The starting design is a nanobody of 123 residues, modelled against sirohydrochlorin cobaltochelatase from Planctomycetales. All structures and outcomes here are computed predictions, untested by experiment.

Target sequence: MPDPFTNPTAVLLIAHGSRRQEANDDLVTLAGQFRDQKTYPIVEHAFLELANPSIPEGAAACVEQGAVNVLMMPWFLSAGRHVADDLSDFCQQFSQKYPQTSFTVCPPLGLHPAMLTIINDRIQEAGK

Starting design: EVQLLESGGGEVQPGGSLRLSCAASGFTVSKHAMSWYRQAPGKQREWVSTIGANGLLFYAESVKGRFTISRDNAKNTLYLQMSSLRAEDTAVYYCATVIARYVDGGRDADVYWGQGTLVTVKP

A model of the two together, with the target as the first chain:
Amino acid sequence: MPDPFTNPTAVLLIAHGSRRQEANDDLVTLAGQFRDQKTYPIVEHAFLELANPSIPEGAAACVEQGAVNVLMMPWFLSAGRHVADDLSDFCQQFSQKYPQTSFTVCPPLGLHPAMLTIINDRIQEAGK
Amino acid sequence: EVQLLESGGGEVQPGGSLRLSCAASGFTVSKHAMSWYRQAPGKQREWVSTIGANGLLFYAESVKGRFTISRDNAKNTLYLQMSSLRAEDTAVYYCATVIARYVDGGRDADVYWGQGTLVTVKP
């Protein structure tokens, strides 16, 4: 992968969206923490439904900031068929609308090797 | 009516220099990320350099250290100073920007391109 600062790369963190504002606030907090790591020059967030900004609005914000690559990163444990199709459809739409910019859908968190460590930590927290 | 007009292209010897200009109208250059792209014959258009609205500068690895992007806010003009030019820099150079548009239900954006200016570096 090219250097994200030489080829300015945006990460668009995507959550499902919730009527509970506290759940939506978690994504905003995560995006801020990720931005503070300075691994990528552009970090935005978006929601699939029920909250703003929408995925098209988040993509527009990335491109407006000069991103030449946008990594659509779903903050989901898994993506069911309908969610995966929606993200793929958005990716195709954005690639056509912004032909100067590359869009990629990242895999969801899924069965990443770190997941067992997270699960064990959460189980231990509940015993307090 | 957003318009971008490139100029300054031409023929140059290897190792030479050129300065490209992109005169903008219909928006304020300093408020938007502005980019240069190029397309060599038979190749896909490739990104060259960007100046962000916040003033941060970005360069493709192939041009870093040889090209300098800048803007003149009083003239509403974007520049690309090219030096140490090589045969592989031969291409049509385009300036581009993305401008926000507010519609029912939120924010969108539109992409604008200039017509391009040809740079030829002689063998």
């Amino acid at each position: 992968m090219p250097d994200p600062f030489t080829n300015p790369t945006a990460v668009l963190l995507i959550a499902h969206g919730s009527r509970r504002q506290e759940a939506n606030d978690d994504l905003v907090t995560l995006a801020g923490q990720f931005r503070d790591q300075k691994t990528y020059p552009i970090v935005e967030h978006a929601f699939l439904e029920l909250a703003n900004p929408s995925i098209p609005e988040g993509a527009a914000a990335c491109v407006e900031q000069g991103a030449v690559n946008v990594l659509m990163m779903p903050w989901f444990l898994s993506a069911g068929r309908h969610v995966a199709d929606d993200l793929s459809d958005f990716c195709q739409q954005f690639s056509q609308k912004y032909p100067q910019t590359s869009f990629t859908v990242c895999p969801p968190l899924g069965l990443h090797p770190a997941m067992l460590t997270i699960i064990n930590d959460r189980i231990q927290e509940a015993g307090k | 009516e957003v318009q971008l007009l490139e100029s300054g292209g031409g023929e140059v010897q290897p190792g030479g220099s050129l300065r490209l200009s992109c005169a903008a109208s219909g928006f304020t250059v300093s408020k938007h990320a502005m980019s240069w792209y190029r397309q060599a014959p038979g190749k896909q258009r490739e990104w060259v350099s960007t100046i962000g609205a916040n003033g941060l500068l970005f360069y493709a690895e192939s041009v870093k250290g040889r090209f300098t992007i800048s803007r003149d806010n009083a003239k509403n003009t974007l520049y690309l100073q090219m030096s140490s030019l090589r045969a592989e820099d031969t291409a049509v150079y385009y300036c581009a920007t993305v401008i926000a548009r507010y519609v029912d239900g939120g924010r969108d954006a539109d992409v604008y391109w200039g017509q391009g200016t040809l740079v030829t570096v002689k063998p």

The binder lays its CDR3 loop across a largely helical patch. Binder V98 rests on target V63 and E64, A109 on target A60 and Y98, and V111 on target Y98 and Q100. Binder R107 forms a salt bridge with target E64, and binder D108 forms one with target K97. Outside this loop, binder Y37 and W113 meet target Q100, while binder W47 and F58 cover the region around target P8. Each round alters the parent, meaning the best design so far.

## Round 1: V111M

V111M makes the modelled interaction weaker. The parent's compact valine fits against target Y98 and Q100, whereas the methionine variant cannot be placed reliably. A longer, more flexible chain may fit this spot less well, and valine stays.

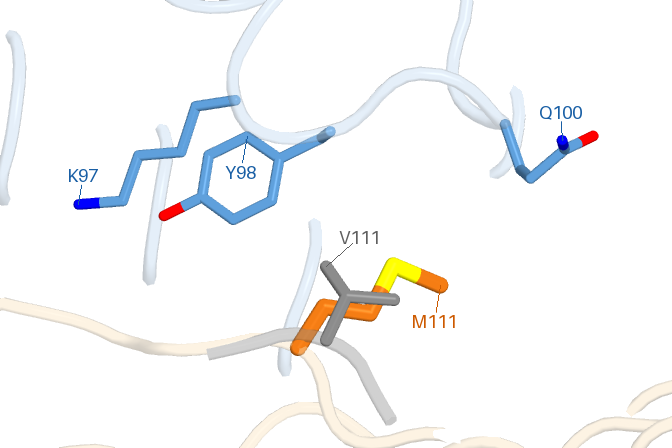
V111M beside target K97, Y98 and Q100, with the old side chain in gray, the new one in orange and target residues in blue. Only one of the repeated predictions is pictured each time, with dashes for its possible hydrogen bonds; the text goes by what most predictions agree on, which may be fewer bonds.

## Round 2: D108Y

With D108Y, the predicted interaction weakens. Aspartate pairs with the positive charge of target K97, which a bulky, neutral tyrosine cannot balance. That loss is a plausible cause, although the variant's pose is uncertain. The change is dropped.

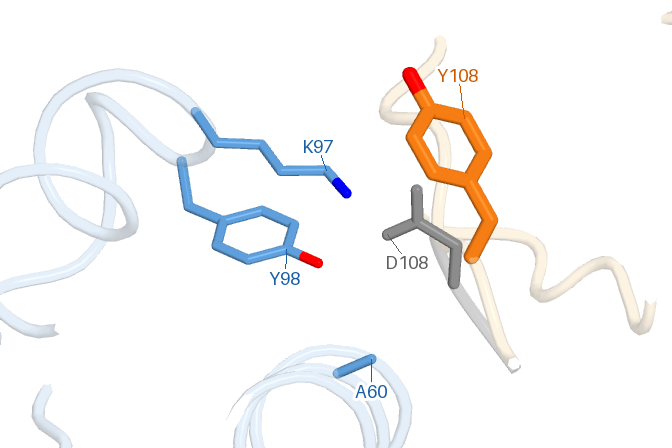
D108Y with target A60, K97 and Y98.

## Round 3: A100Y/R101D

The double change A100Y/R101D weakens the modelled interaction. In the parent, binder A100 grazes target E64, and binder R101 lies near the similarly charged target K97. Aspartate might relieve repulsion while tyrosine adds awkward bulk, but their effects cannot be separated, and no dependable pose emerges. Neither is kept.

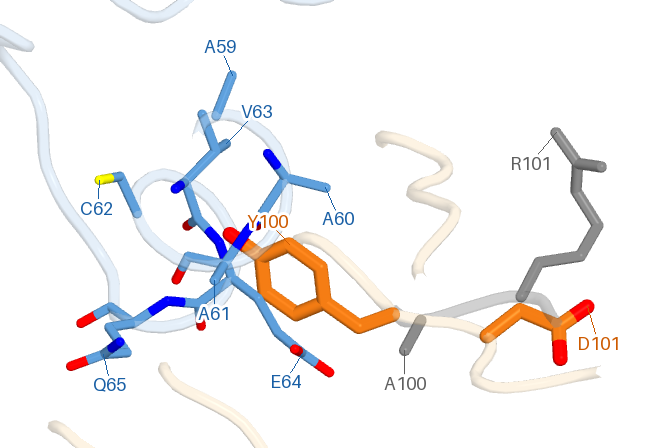
A100Y/R101D laid onto the parent's pose, with target residues A59 through Q65.

## Round 4: A109F

A109F gives a weaker predicted interaction. Alanine's methyl group sits against target A60 and Y98, where a phenyl ring may simply lack room. The variant has no clear placement to confirm this, and alanine remains.

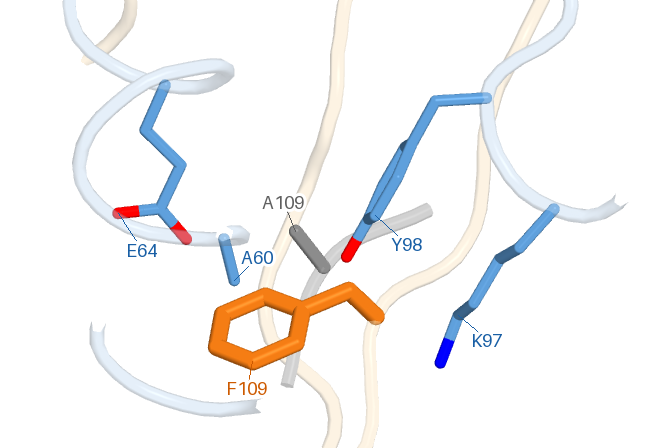
A109F among target A60, E64, K97 and Y98.

## Round 5: R107L/V111Q

The modelled interaction gets weaker with R107L/V111Q. Leucine cannot reproduce arginine's salt bridge to target E64, and glutamine brings a polar group to where valine meets target Y98 and Q100. Either could account for the poorly defined complex. The parent stands.

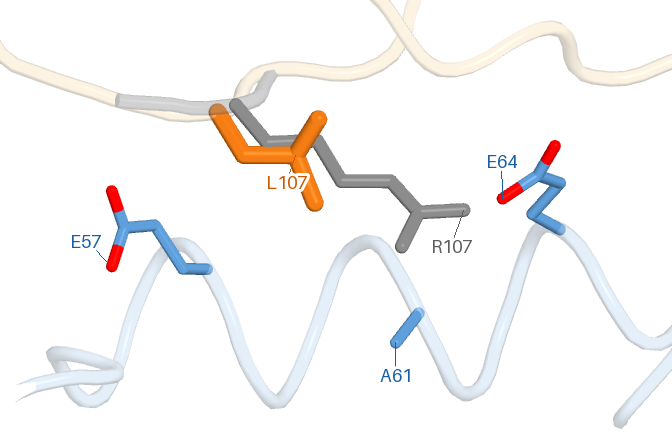
R107L with target E57, A61 and E64.

## Round 6: D108G/D110P

D108G/D110P leaves the predicted interaction weaker and is set aside. Glycine removes the charge that pairs with target K97. Binder D110 has no consistent target contact, but proline there could reshape CDR3 by restricting its backbone. The pose is unresolved, as is each change's share of the loss.

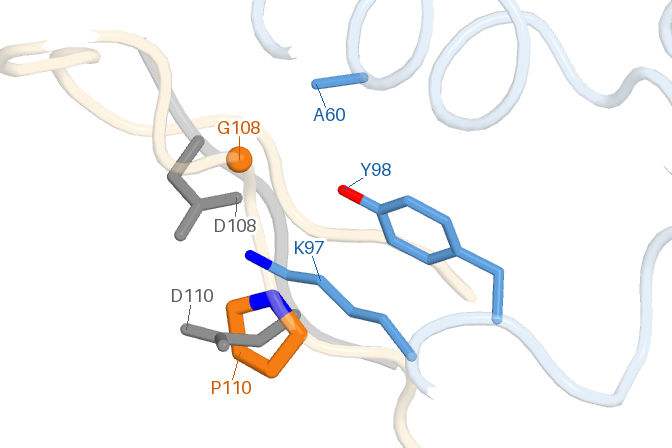
D108G/D110P laid onto the parent's pose, with target A60, K97 and Y98.

## Round 7: L56Q

L56Q makes the modelled interaction much stronger. The CDR2 leucine has no lasting contact with the target, while glutamine brushes target loop residues F5 and P41. Elsewhere, binder F58 now reaches target P41, and binder A100 settles against target E64.

Glutamine's own light contacts hardly explain so large a gain. A polar side chain may suit this edge of the interface and let its neighbors seat better. This variant becomes the parent.

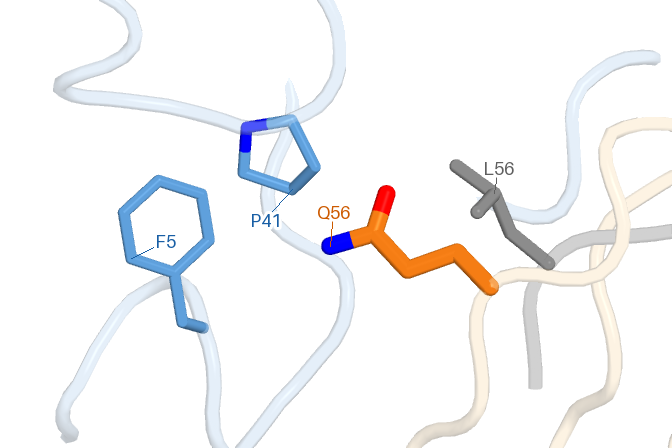
L56Q beside target F5 and P41.

## Round 8: T50M

After T50M, the predicted interaction is about the same. In CDR2, methionine lies against target P8 and G66, which threonine only skims. However, binder Y37 loses its hydrogen bond to the backbone of target Q100, and a backbone hydrogen bond between binder Y59 and target T6 also disappears. Gains and losses may cancel, and the parent keeps threonine.

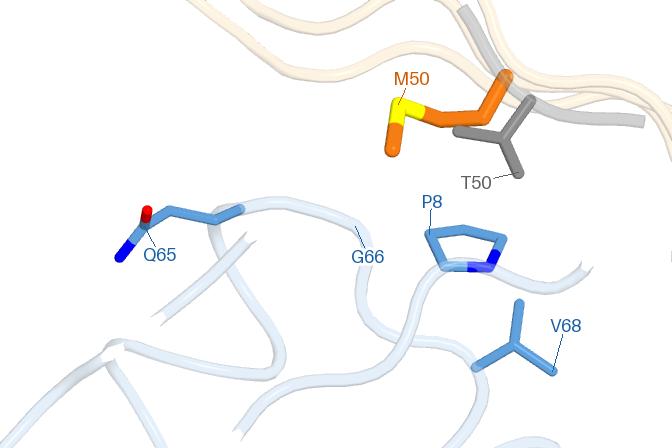
T50M with target P8, Q65, G66 and V68.

## Round 9: R107E

R107E sharply weakens the modelled interaction. Arginine lies along target E57 and A61, hydrogen bonds to E57 through its backbone, and pairs with target E64. Glutamate brings a negative charge to this acidic helix, so repulsion probably compounds the lost salt bridge. No reliable pose results, and arginine stays.

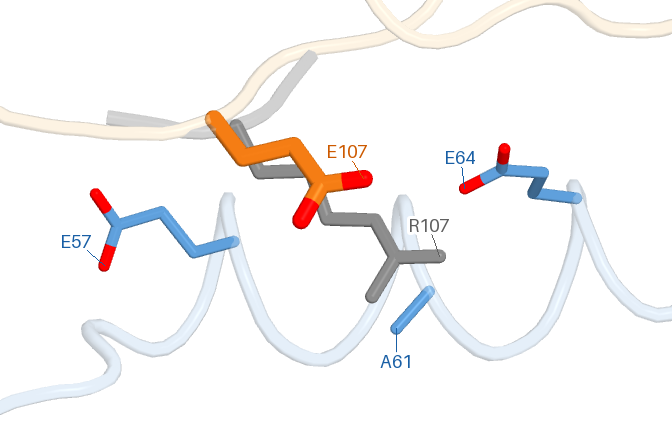
R107E beside target E57, A61 and E64.

## Round 10: A33L/D108E

The predicted interaction becomes much weaker with A33L/D108E. Binder A33, in CDR1, rests on target Q65, where leucine may be too large. Glutamate preserves the charge facing target K97 but lengthens the side chain, which could disturb the salt bridge. The placement is uncertain, neither change is tested alone, and both are dropped.

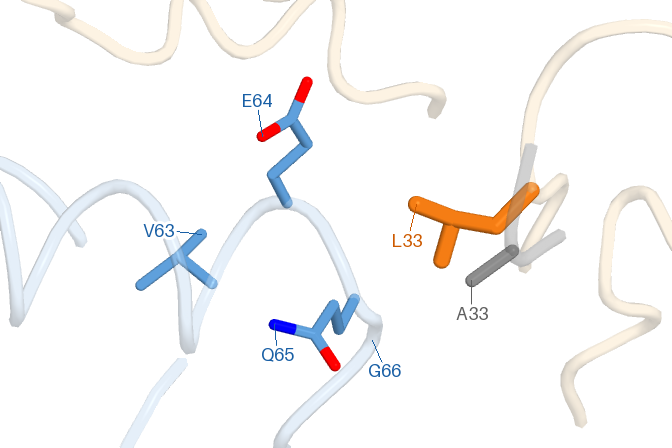
A33L with target V63, E64, Q65 and G66.

## Round 11: G106S/V111W

G106S/V111W yields a much weaker modelled interaction. Serine, like glycine, only grazes target E57. Tryptophan keeps valine's contact with target Q100 but trades target Y98 for V63. Binder Y37 also loses its hydrogen bond to target Q100, and binder A100 its packing against target E64. The large ring may be displacing its neighbors, though serine's part is unknown. The parent is unchanged.

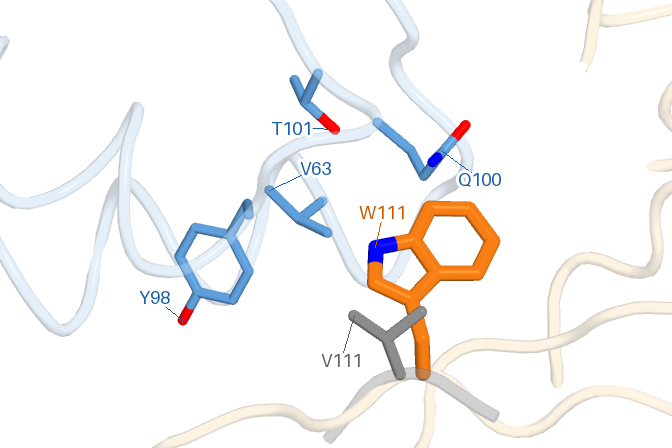
V111W among target V63, Y98, Q100 and T101.

## Round 12: R107D

With R107D, the predicted interaction gets much weaker, and the change is discarded. Aspartate lacks both the length that arginine lays across target E57 and A61 and the positive charge that pairs with target E64. Although the pose is undefined, the agreement with R107E suggests that this site disfavors acids.

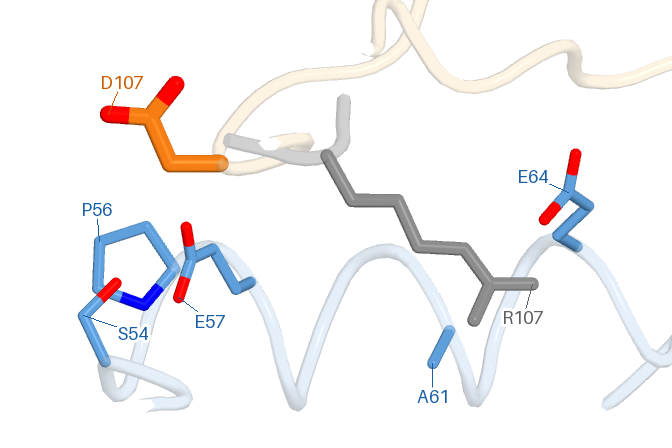
R107D with target S54, P56, E57, A61 and E64.

## Round 13: T50Y/G105K

T50Y/G105K greatly weakens the modelled interaction. In the parent, T50 lightly touches target P8 and G66, and G105 skims target E57. A rigid ring may not fit where flexible methionine is tolerated, or CDR3 may need glycine's backbone freedom. There is no trustworthy pose to decide between these, and neither change is kept.

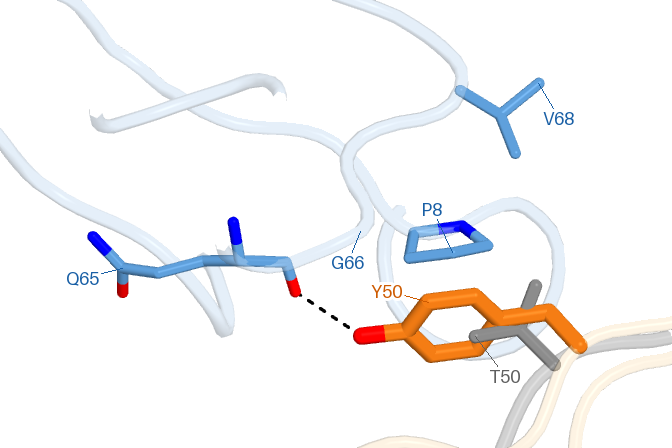
T50Y beside target P8, Q65, G66 and V68.

## Round 14: V98I

V98I makes the predicted interaction much weaker. Binder V98 nestles against target V63 and E64. Isoleucine is just one carbon larger, yet the variant has no settled pose, which suggests very little spare room. Valine is retained.

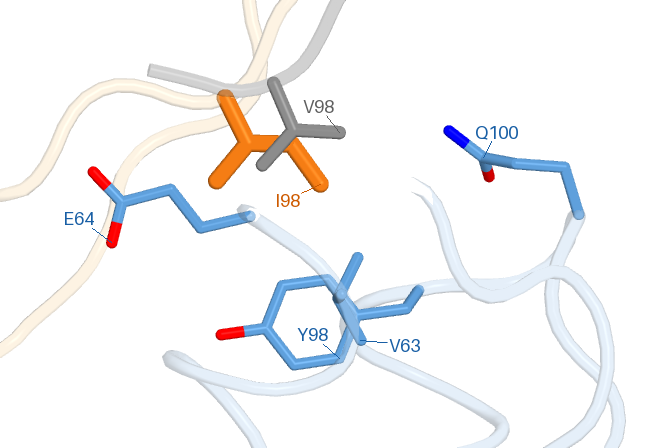
V98I with target V63, E64, Y98 and Q100.

## Round 15: V98T

The modelled interaction weakens with V98T, though less than with isoleucine. Threonine has nearly the shape of valine and keeps the contacts with target V63 and E64, so these do not explain the loss. Partly burying a hydroxyl in place of a methyl group may be the cost. Valine again stays.

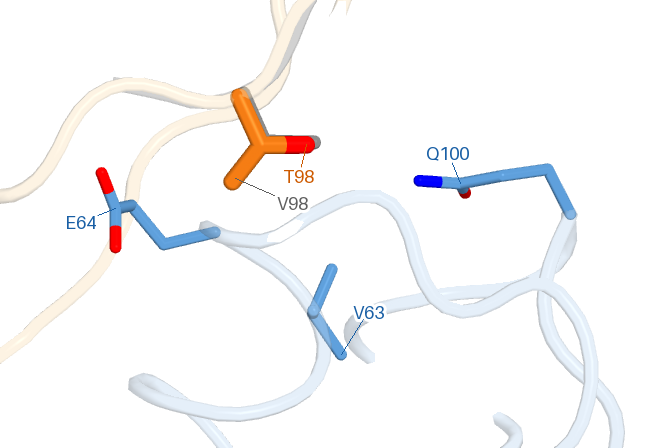
V98T beside target V63, E64 and Q100.

## Round 16: R101I/G106L

R101I/G106L strengthens the predicted interaction. At binder position 101, neither this parent's arginine nor the new isoleucine holds a persistent target contact. Leucine at 106 lies against target E57, which glycine scarcely reaches, perhaps using the nonpolar stretch of the glutamate side chain. That packing could help, as could removing the charge at 101. The gain belongs to the pair, and both pass into the new parent.

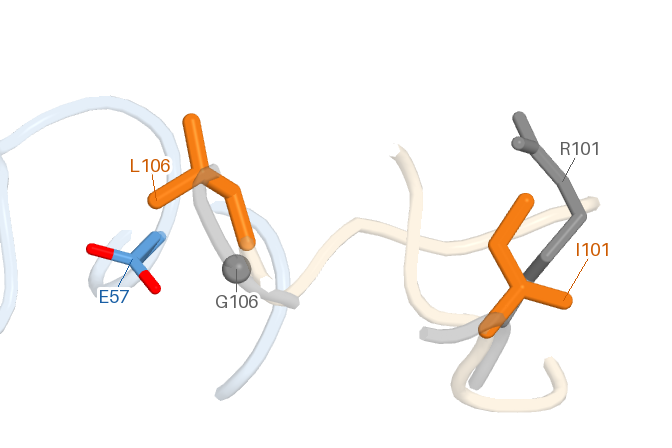
R101I/G106L with target E57.

## Round 17: G52L/L106I

With G52L/L106I, the modelled interaction gets stronger. Binder G52, in CDR2, makes no regular target contact, whereas leucine lightly touches target P8, P41, Q65 and G66. Isoleucine at 106 maintains the packing against target E57. Leucine may fill a shallow gap, or isoleucine's branching may suit CDR3. Their contributions are not separated, and both are carried forward.

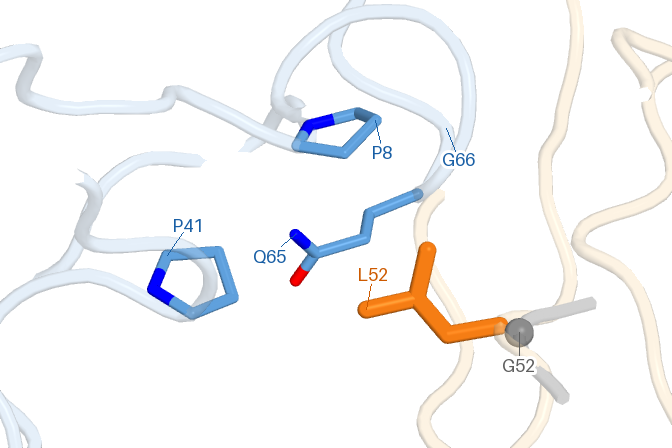
G52L among target P8, P41, Q65 and G66.

## Round 18: F58Q/V98L

F58Q/V98L produces a much weaker predicted interaction. Glutamine removes the aromatic ring that covers target N7, P8 and P41, while leucine enlarges the residue facing target V63 and E64. Crowding would agree with V98I, but the lost ring may matter too, and the variant cannot be placed with confidence. The parent is retained.

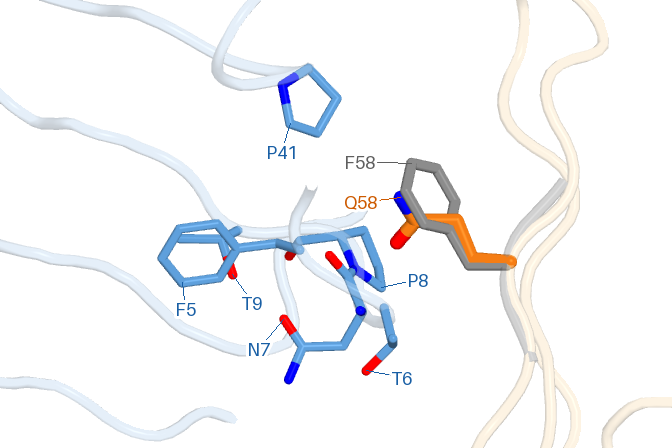
F58Q laid onto the parent's pose, with target F5 through T9 and P41.

## The final design

The best design is the round 17 variant, which differs from the start by G52L/L56Q/R101I/G106I. Its modelled interaction is much stronger than that of the starting design, and its interface is predicted with confidence.

Final design: EVQLLESGGGEVQPGGSLRLSCAASGFTVSKHAMSWYRQAPGKQREWVSTILANGQLFYAESVKGRFTISRDNAKNTLYLQMSSLRAEDTAVYYCATVIAIYVDGIRDADVYWGQGTLVTVKP

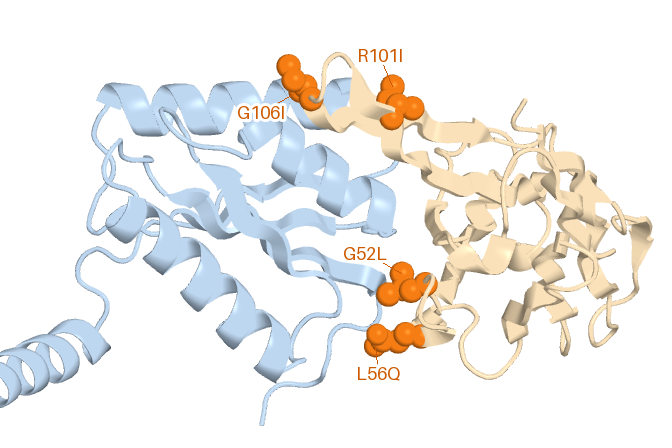
The whole final complex, with the target in pale blue, the binder in pale orange and side chains that differ from the start as orange spheres.

## What this target wants from a binder

The predictions favor a CDR3 that matches the charges on the target's helices, with arginine at 107 for target E64 and aspartate at 108 for target K97. In the final design, that aspartate also hydrogen bonds to target Y98. Small nonpolar side chains suit the surrounding positions: valine at binder 98 and 111, and alanine at 109. Aromatic residues carry much of the remaining interface, with binder W47 and F58 around target P8, and binder Y37 and W113 on target Q100.

The predicted gains come at positions that initially make little contact. Glutamine at binder 56 has the clearest support, while leucine at 52 and isoleucine at 101 and 106 are supported only through paired changes. The predictions argue against an acid at binder 107, loss of the aspartate at 108, a larger or polar residue at 98, and added bulk at 109 or 111.